# Mutating a minibinder against phycocyanin subunit beta

The target was phycocyanin subunit beta from an unclassified Nostoc.

Target sequence: MFFSISKTVFKIFFSDNQVQSQVRYFQEEEKRLKVVHRITNNASNIVANSTRALSVEQPKLISSGDSVYIDSQMMVCQRNMETILRYVIYAMLARDTSVLEKLIFNSLCESFQSMGIPYKSVIFAIHYMMDDVIKIVKESTGNTPINYINLINELTSYFDQVVALFVV

Starting binder: MRDRDSAKELRREFKRQRDEIFDEIDDLEDDEEDKEDDDADDEDKSENRREIREKRKRYKRQLREIFEKFLLSPPDDFDRRRRR

In silico complex, binder last:
Amino acid sequence: MFFSISKTVFKIFFSDNQVQSQVRYFQEEEKRLKVVHRITNNASNIVANSTRALSVEQPKLISSGDSVYIDSQMMVCQRNMETILRYVIYAMLARDTSVLEKLIFNSLCESFQSMGIPYKSVIFAIHYMMDDVIKIVKESTGNTPINYINLINELTSYFDQVVALFVV
Amino acid sequence: MRDRDSAKELRREFKRQRDEIFDEIDDLEDDEEDKEDDDADDEDKSENRREIREKRKRYKRQLREIFEKFLLSPPDDFDRRRRR
């Protein structure tokens, strides 16, 4: 049986004396959620752009063979990139990724490998997605640079966890 | 290997996580109600508790929106969701 580790982390964060003021803690969380909303509102574009970046790195996804097979592989790539973005968004919410890591990391690797897509190309697409996400964070935080620097570092660390799968 | 089975399993897991997170927030709200009773005679503590309650309500609403709108939303389906 699997209990959510995010439940344990939330109890640690909300325990007595971990935060000097719960009001300030929820103010910080509201800033985080506004940024996450901005990212999710752009998710279709973020996913489409990173999937397109992958196809530029791997011309075989668009260049030859049966057009039905090409469309099928592109749909799987898009779904894989969606899964990566959902993983990162969930990590921002829960701060604990261990359950999702067990669920999706092997499946992602197997999916790209079965299509013959080199891991270097996947890493390129993940970095493309990360750059788009960081751009949205910078645009949405306006004149509050200290807050988005911490969020950018956190986002980068979650994307790095995914990249690490493909480094070998 | 079966991409559709993996996507369904991920969505099911997000549902479990949503429910567990909101159950935990409900537990915290029960704990806060107990503290509100203990702090009722202190005006500064009561105001902090009220502000925490309002911030928590906003947090819950925003968090639920992210789950429903994005994490639990099906992937873009060109055939079904097409309006434009």

All structures and outcomes here came from computation, and none was measured.

## The end of helix 2 and the helix 1 face

Step 1 put F14L/F70L/L71A/P75L into the starting binder, the first template. Binder F14 lay against target R86, Y90 and L100, and F70 sat among target T40, A43, L85, R86 and I89. Binder L71 touched target R86 and I89, while P75 grazed target E82 and R86. The result was a large predicted loss, with no reliable bound model. Shrinking several hydrophobic side chains probably removed too much packing, though their shares could not be separated.

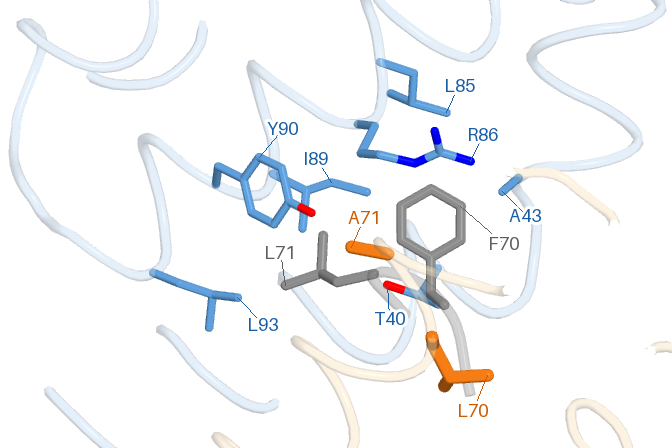
F70L and L71A near target T40, R86 and I89, with old side chains gray, new ones orange and target residues blue. Only one of the repeated predictions is pictured each time, with dashes for its possible hydrogen bonds; the description keeps to bonds found in a majority of the models.

In step 2, E20Q/L71E changed a helix 1 glutamate that brushed target F2, F3 and K7, and the leucine beside target R86 and I89. The variant scored far below the template and could not be placed with confidence. Glutamate might seem a good partner for arginine, but a charge against target I89 was plausibly costly.

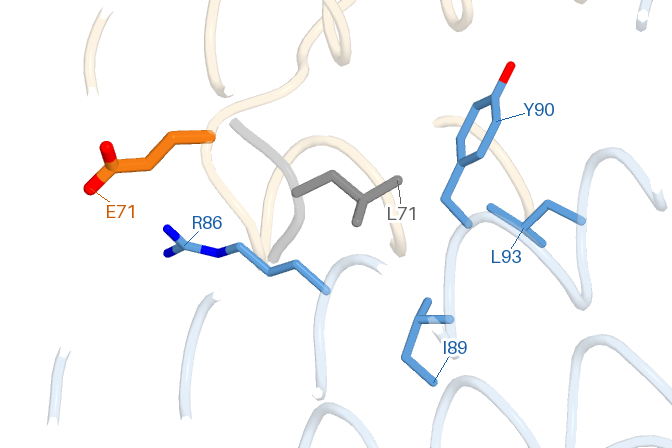
L71E laid onto the template's pose, with target R86, I89, Y90 and L93.

Step 3 tried L10A/Q17P/E32K/Q62N. Binder L10 touched target I104, Q17 hydrogen-bonded to target Y90, E32 skimmed target Q22, and Q62 met target L33 and H37. The calculation strongly disfavored the set, leaving its binding mode uncertain. Proline may have distorted helix 1, although lost leucine packing could also have mattered.

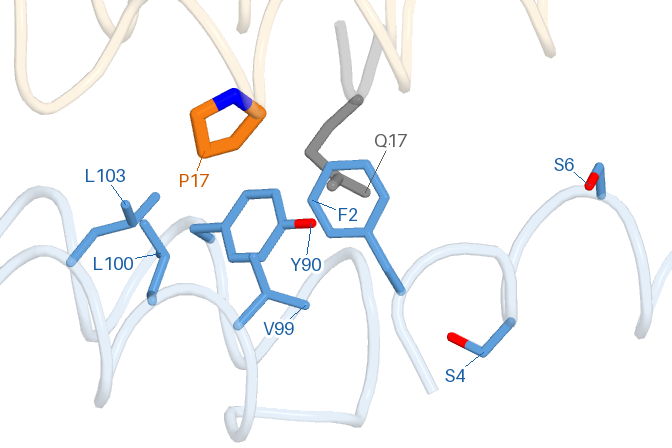
Q17P near target F2, Y90, V99 and L100.

## The middle of the helices

Step 4 made M1S/I21L/K35E/R58K. Binder M1 and I21 had no consistent partner, K35 grazed target Q22, and R58 formed a salt bridge with target E30. Predicted binding was essentially unchanged, and the template stayed. Lysine preserved the bridge and binder L21 reached target I5. Elsewhere, binder R4 no longer lay near the like charge of target R79, while S6 lost its hydrogen bond to target S107, changes that may have cancelled.

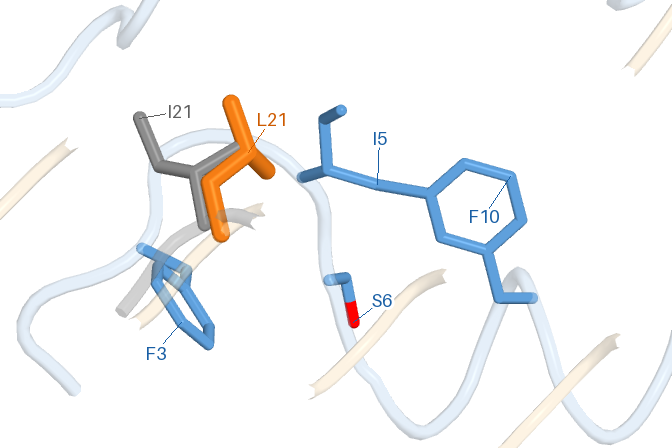
I21L beside target F3, I5, S6 and F10.

Step 5, E20D/E32D/Y59I/P74Q, altered three marginal contact residues and binder Y59, which rested on target F26, E29 and L33. It scored about level with the template and was not kept. Isoleucine covered the same residues plus target E30, suggesting that this part of helix 2 did not need a ring.

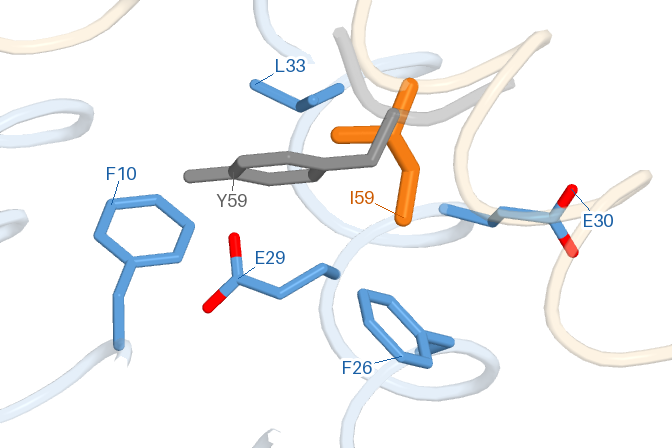
Y59I against target F26, E29, E30 and L33.

## Around target R86, Y90 and L93

For step 6 the mutations were E9Q/Q62M/F70Q/L71R. Binder E9 had touched target L103, Q62 had met target L33 and H37, and F70 and L71 had covered target R86 and I89. This variant was predicted to bind far more weakly, and no dependable complex emerged. Polar replacements at 70 and 71 likely suited the hydrophobic patch poorly, and the arginine may have been repelled by target R86.

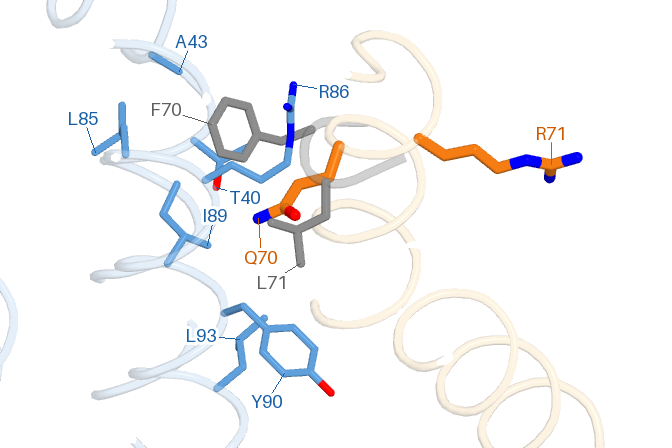
F70Q and L71R among target T40, A43, R86 and I89.

Step 7 combined Q17E/K55H/R58M/F70Y. Binder Q17 had hydrogen-bonded to target Y90, K55 and R58 had paired with target E30, and F70 had filled the site by target T40 and I89. The calculation showed no real preference, so the template stood. Tyrosine kept most of the ring's packing, apart from target L85, and the backbone hydrogen bond with target R86. Binder H55 hydrogen-bonded to target E30, M58 lay against it, and E17 only brushed target Y90. A similar ring apparently sufficed at 70, and the salt bridges seemed replaceable.

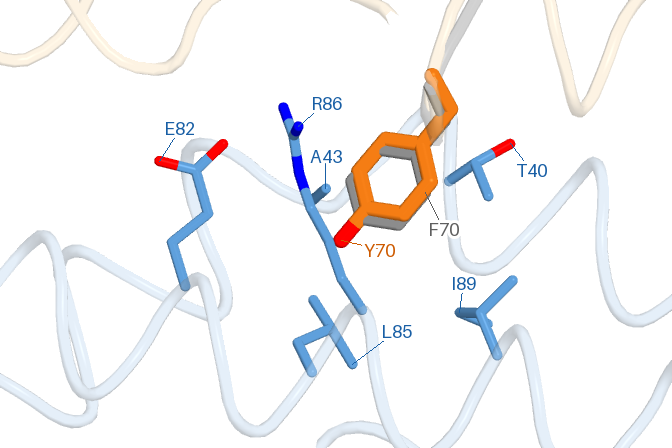
F70Y among target T40, A43, L85, R86 and I89.

Step 8 introduced E24Y/F67L, where the glutamate had touched target K7 and the phenylalanine target Y90. A large predicted loss followed. Binder Y24 found target F10, but L67 had no stable partner and binder F14 lost its contact with target R86. Leucine may have been too short to replace the ring, though the tyrosine could have contributed.

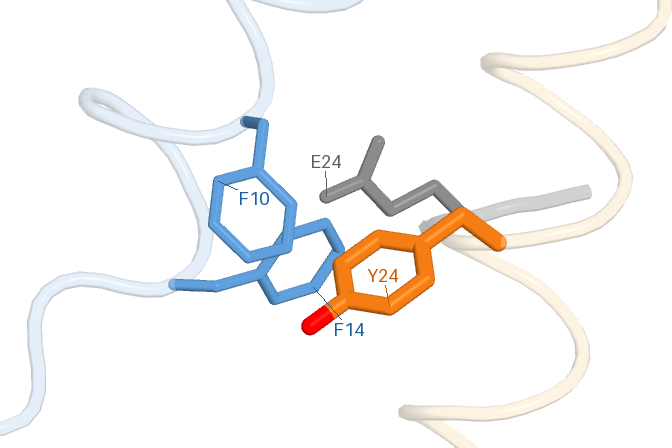
E24Y near target F10 and F14, with the old binder laid onto the new pose.

In step 9, R56W/I66W replaced an arginine lying on target F26 and an isoleucine nestled among target V36, H37 and L93. The pair was predicted to impair binding severely and gave no trustworthy pose. Crowding by the much larger indole at 66 was one reasonable explanation.

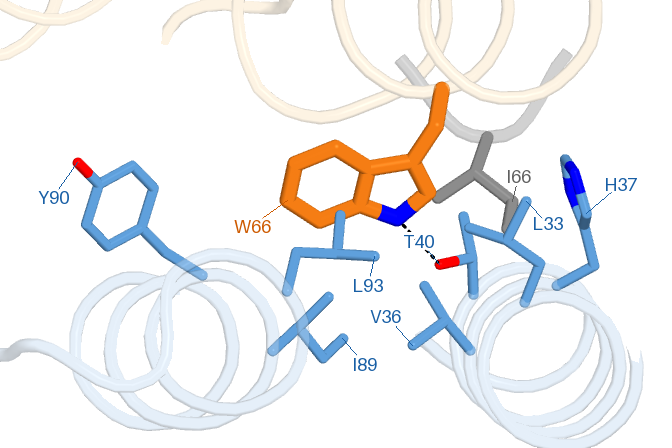
I66W beside target V36, H37, T40 and L93.

## The patches at target L100 and F26

Step 10 brought S6K/F14Y/E24S/K55R. Binder S6 had hydrogen-bonded to target S107, F14 had lain on target R86, Y90 and L100, E24 had touched target K7, and K55 had met target F26 and E30. The set scored above the template and replaced it. Binder Y14 stayed on target Y90 and L100, S24 stayed on target K7, and K6 only grazed target S107. Binder R55 kept its salt bridge and added target Q27, while E13 gained target L100 and F67 gained target L93. Broader packing may explain the predicted gain, but no single mutation could be credited.

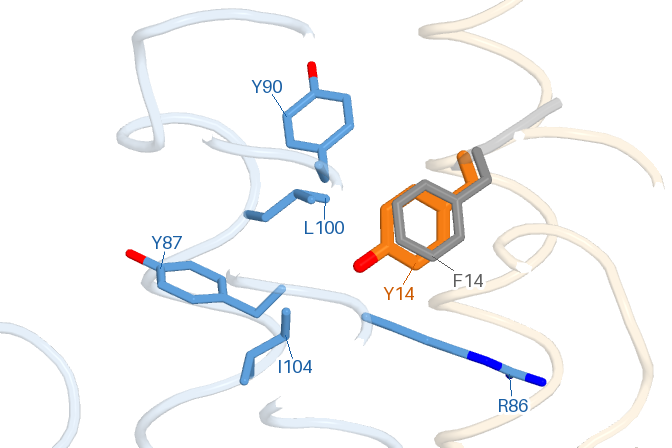
F14Y near target R86, Y90 and L100.

Step 11 added D31L/Y59S. Binder D31 had no regular contact, and Y59 lay across target F26, E29 and L33. The calculation favored the pair, which became the template. Binder L31 still lacked a partner and S59 scarcely reached target E30 and L33, but the binder shifted. Its K6 now hydrogen-bonded to the backbone of target L103, L10 reached target L100, and E13 took over from Q17 in hydrogen-bonding to target Y90. Some packing on target L103 and V19 was lost. Removing the bulky ring perhaps let helix 1 settle differently.

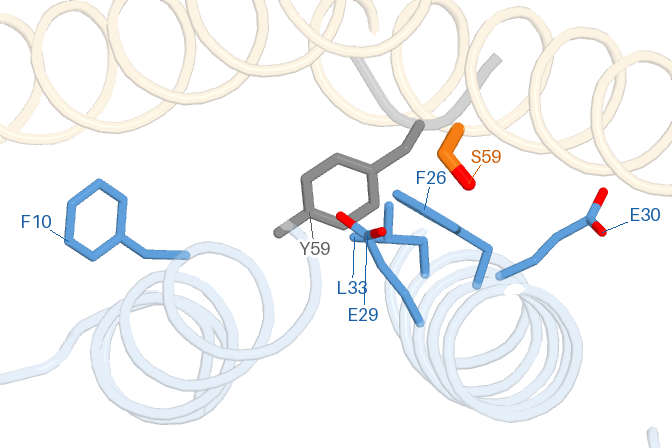
Y59S near target F26, E29, E30 and L33.

## Along helix 2

Step 12 tested D39N/R58Q/I66A/D76A. The aspartates lightly touched target N17 and Q78, respectively, binder R58 paired with target E30, and I66 sat against target V36, H37 and T40. Predicted binding fell steeply, with no well-defined complex. Since methionine had been tolerated at 58 earlier, a cavity left by alanine at 66 was the likelier cause.

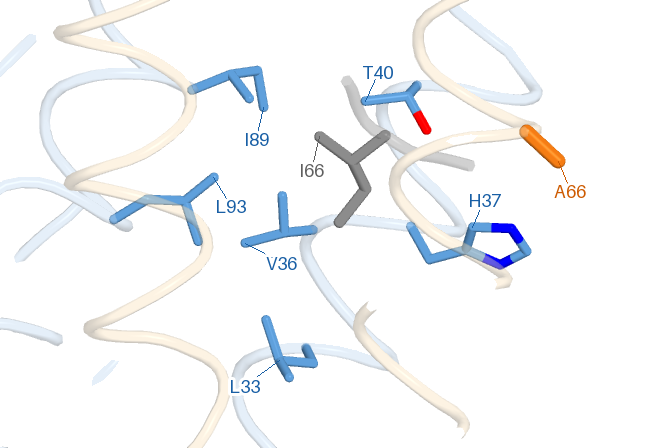
I66A laid onto the template's pose, with target V36, H37 and T40.

Step 13 was K35E/N48D, at a lysine skirting target D16 and N17 and an asparagine resting on target V19 and V23. It scored far below the template. Binder E35 made no lasting contact, D48 kept only target V19, and the helix 1 contacts gained in step 11 disappeared. Added negative charge near target D16 and the valines was probably unfavorable. K35E had been tolerated in step 4, but in the earlier pose, so either mutation could have been responsible.

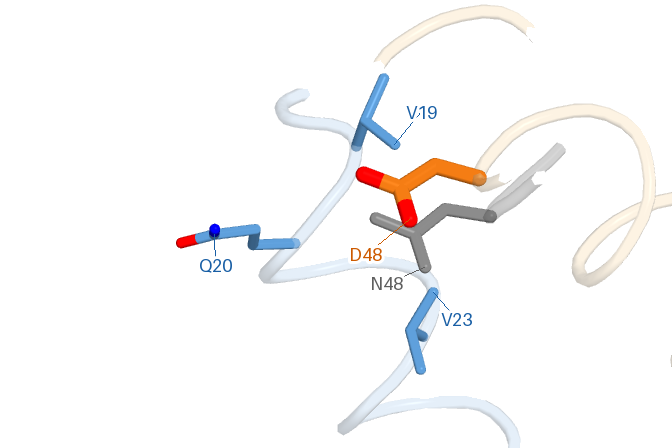
N48D beside target V19, Q20 and V23.

## Aromatic surfaces of the interface

Step 14 paired Y14V/F70L. The tyrosine had covered target Y90 and L100, and the phenylalanine target T40, A43, L85, R86 and I89. The variant was strongly disfavored by the calculation and had no convincing placement. Both replacements were hydrophobic, so, as in step 1, size and shape seemed to matter at one or both sites.

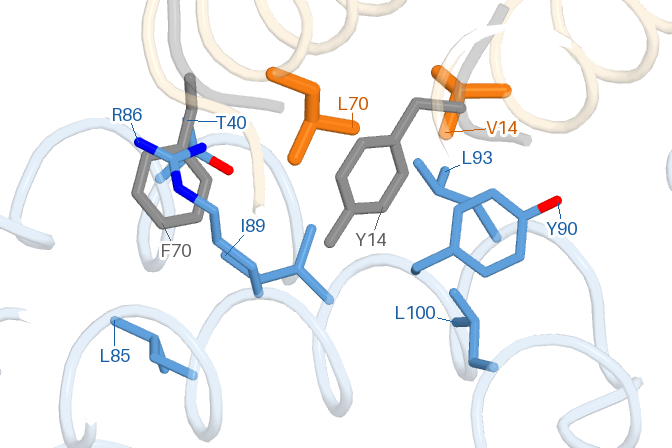
F70L and Y14V with target T40, R86, I89, Y90 and L100.

With L28T/R56F, step 15 changed a leucine that by then had no steady partner and the arginine on target F26. The design was predicted to bind more weakly. Binder T28 touched target F14, and F56 lay on target F10, F13 and F14. Meanwhile binder L10 left target L100, and E13 yielded its hydrogen bond with target Y90 to binder Q17. The new aromatic contacts may have drawn the binder away from its better arrangement.

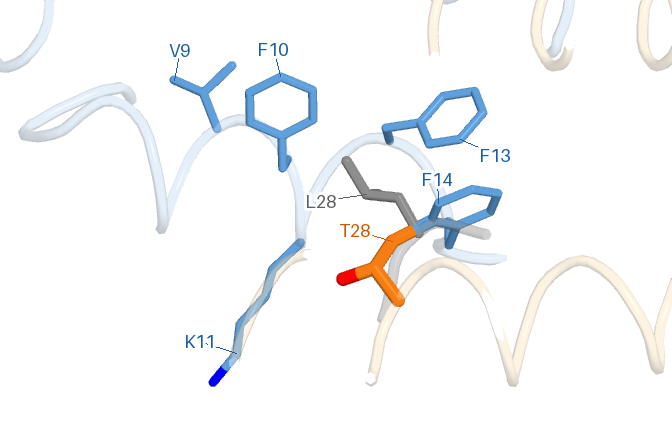
L28T near target F10, F13 and F14.

Step 16 made Y14I/S73E, changing the ring on target Y90 and L100 and a loop serine with a backbone hydrogen bond to target R86. The predicted loss was large, and the bound geometry unresolved. A branched side chain probably could not reproduce the ring's flat contact, though disruption of the loop remained possible.

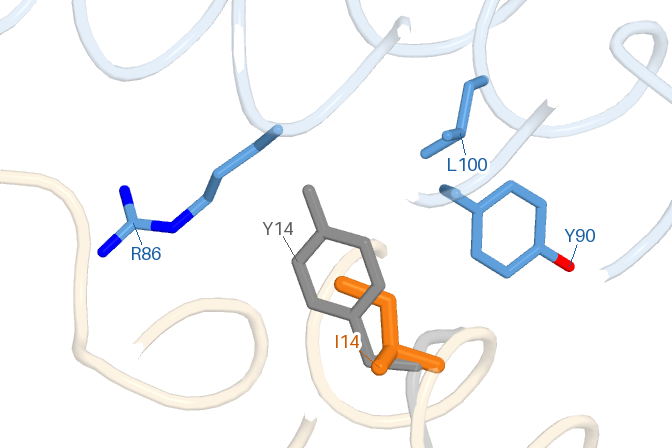
Y14I beside target R86, Y90 and L100.

## The whole interface

The best design came from step 11. It carried S6K/F14Y/E24S/D31L/K55R/Y59S and scored far above the start, with a confidently predicted interface.

Final binder: MRDRDKAKELRREYKRQRDEIFDSIDDLEDLEEDKEDDDADDEDKSENRREIRERRKRSKRQLREIFEKFLLSPPDDFDRRRRR

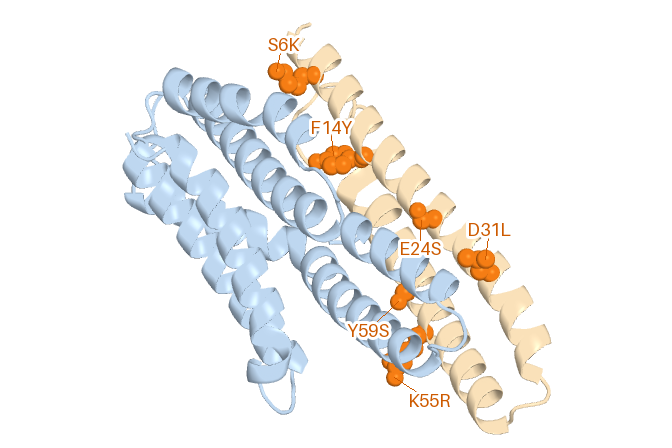
The final complex, with the target pale blue, the binder pale orange and side chains that differ from the start as orange spheres.

Because mutations always came in groups, the preferences at single positions are inferences. The predictions favored a closely fitted hydrophobic end to binder helix 2: isoleucine at 66 against target V36 and H37, phenylalanine at 67 on target L93, phenylalanine or tyrosine at 70 between target T40 and I89, and leucine at 71 beside target R86. On helix 1 they favored an aromatic ring at 14 over target Y90 and L100, supported by leucine at 10 and a hydrogen bond from E13. Binder arginines at 55 and 58 suited target E30, although other side chains were tolerated, and position 59 could be small.

The predictions disfavored designs that traded the rings at 14, 67 or 70 for smaller or nonaromatic side chains, greatly enlarged or shrank 66, or put alanine or a charge at 71. They also argued against proline within helix 1, aromatics at 56, and acids at 35 and 48 together.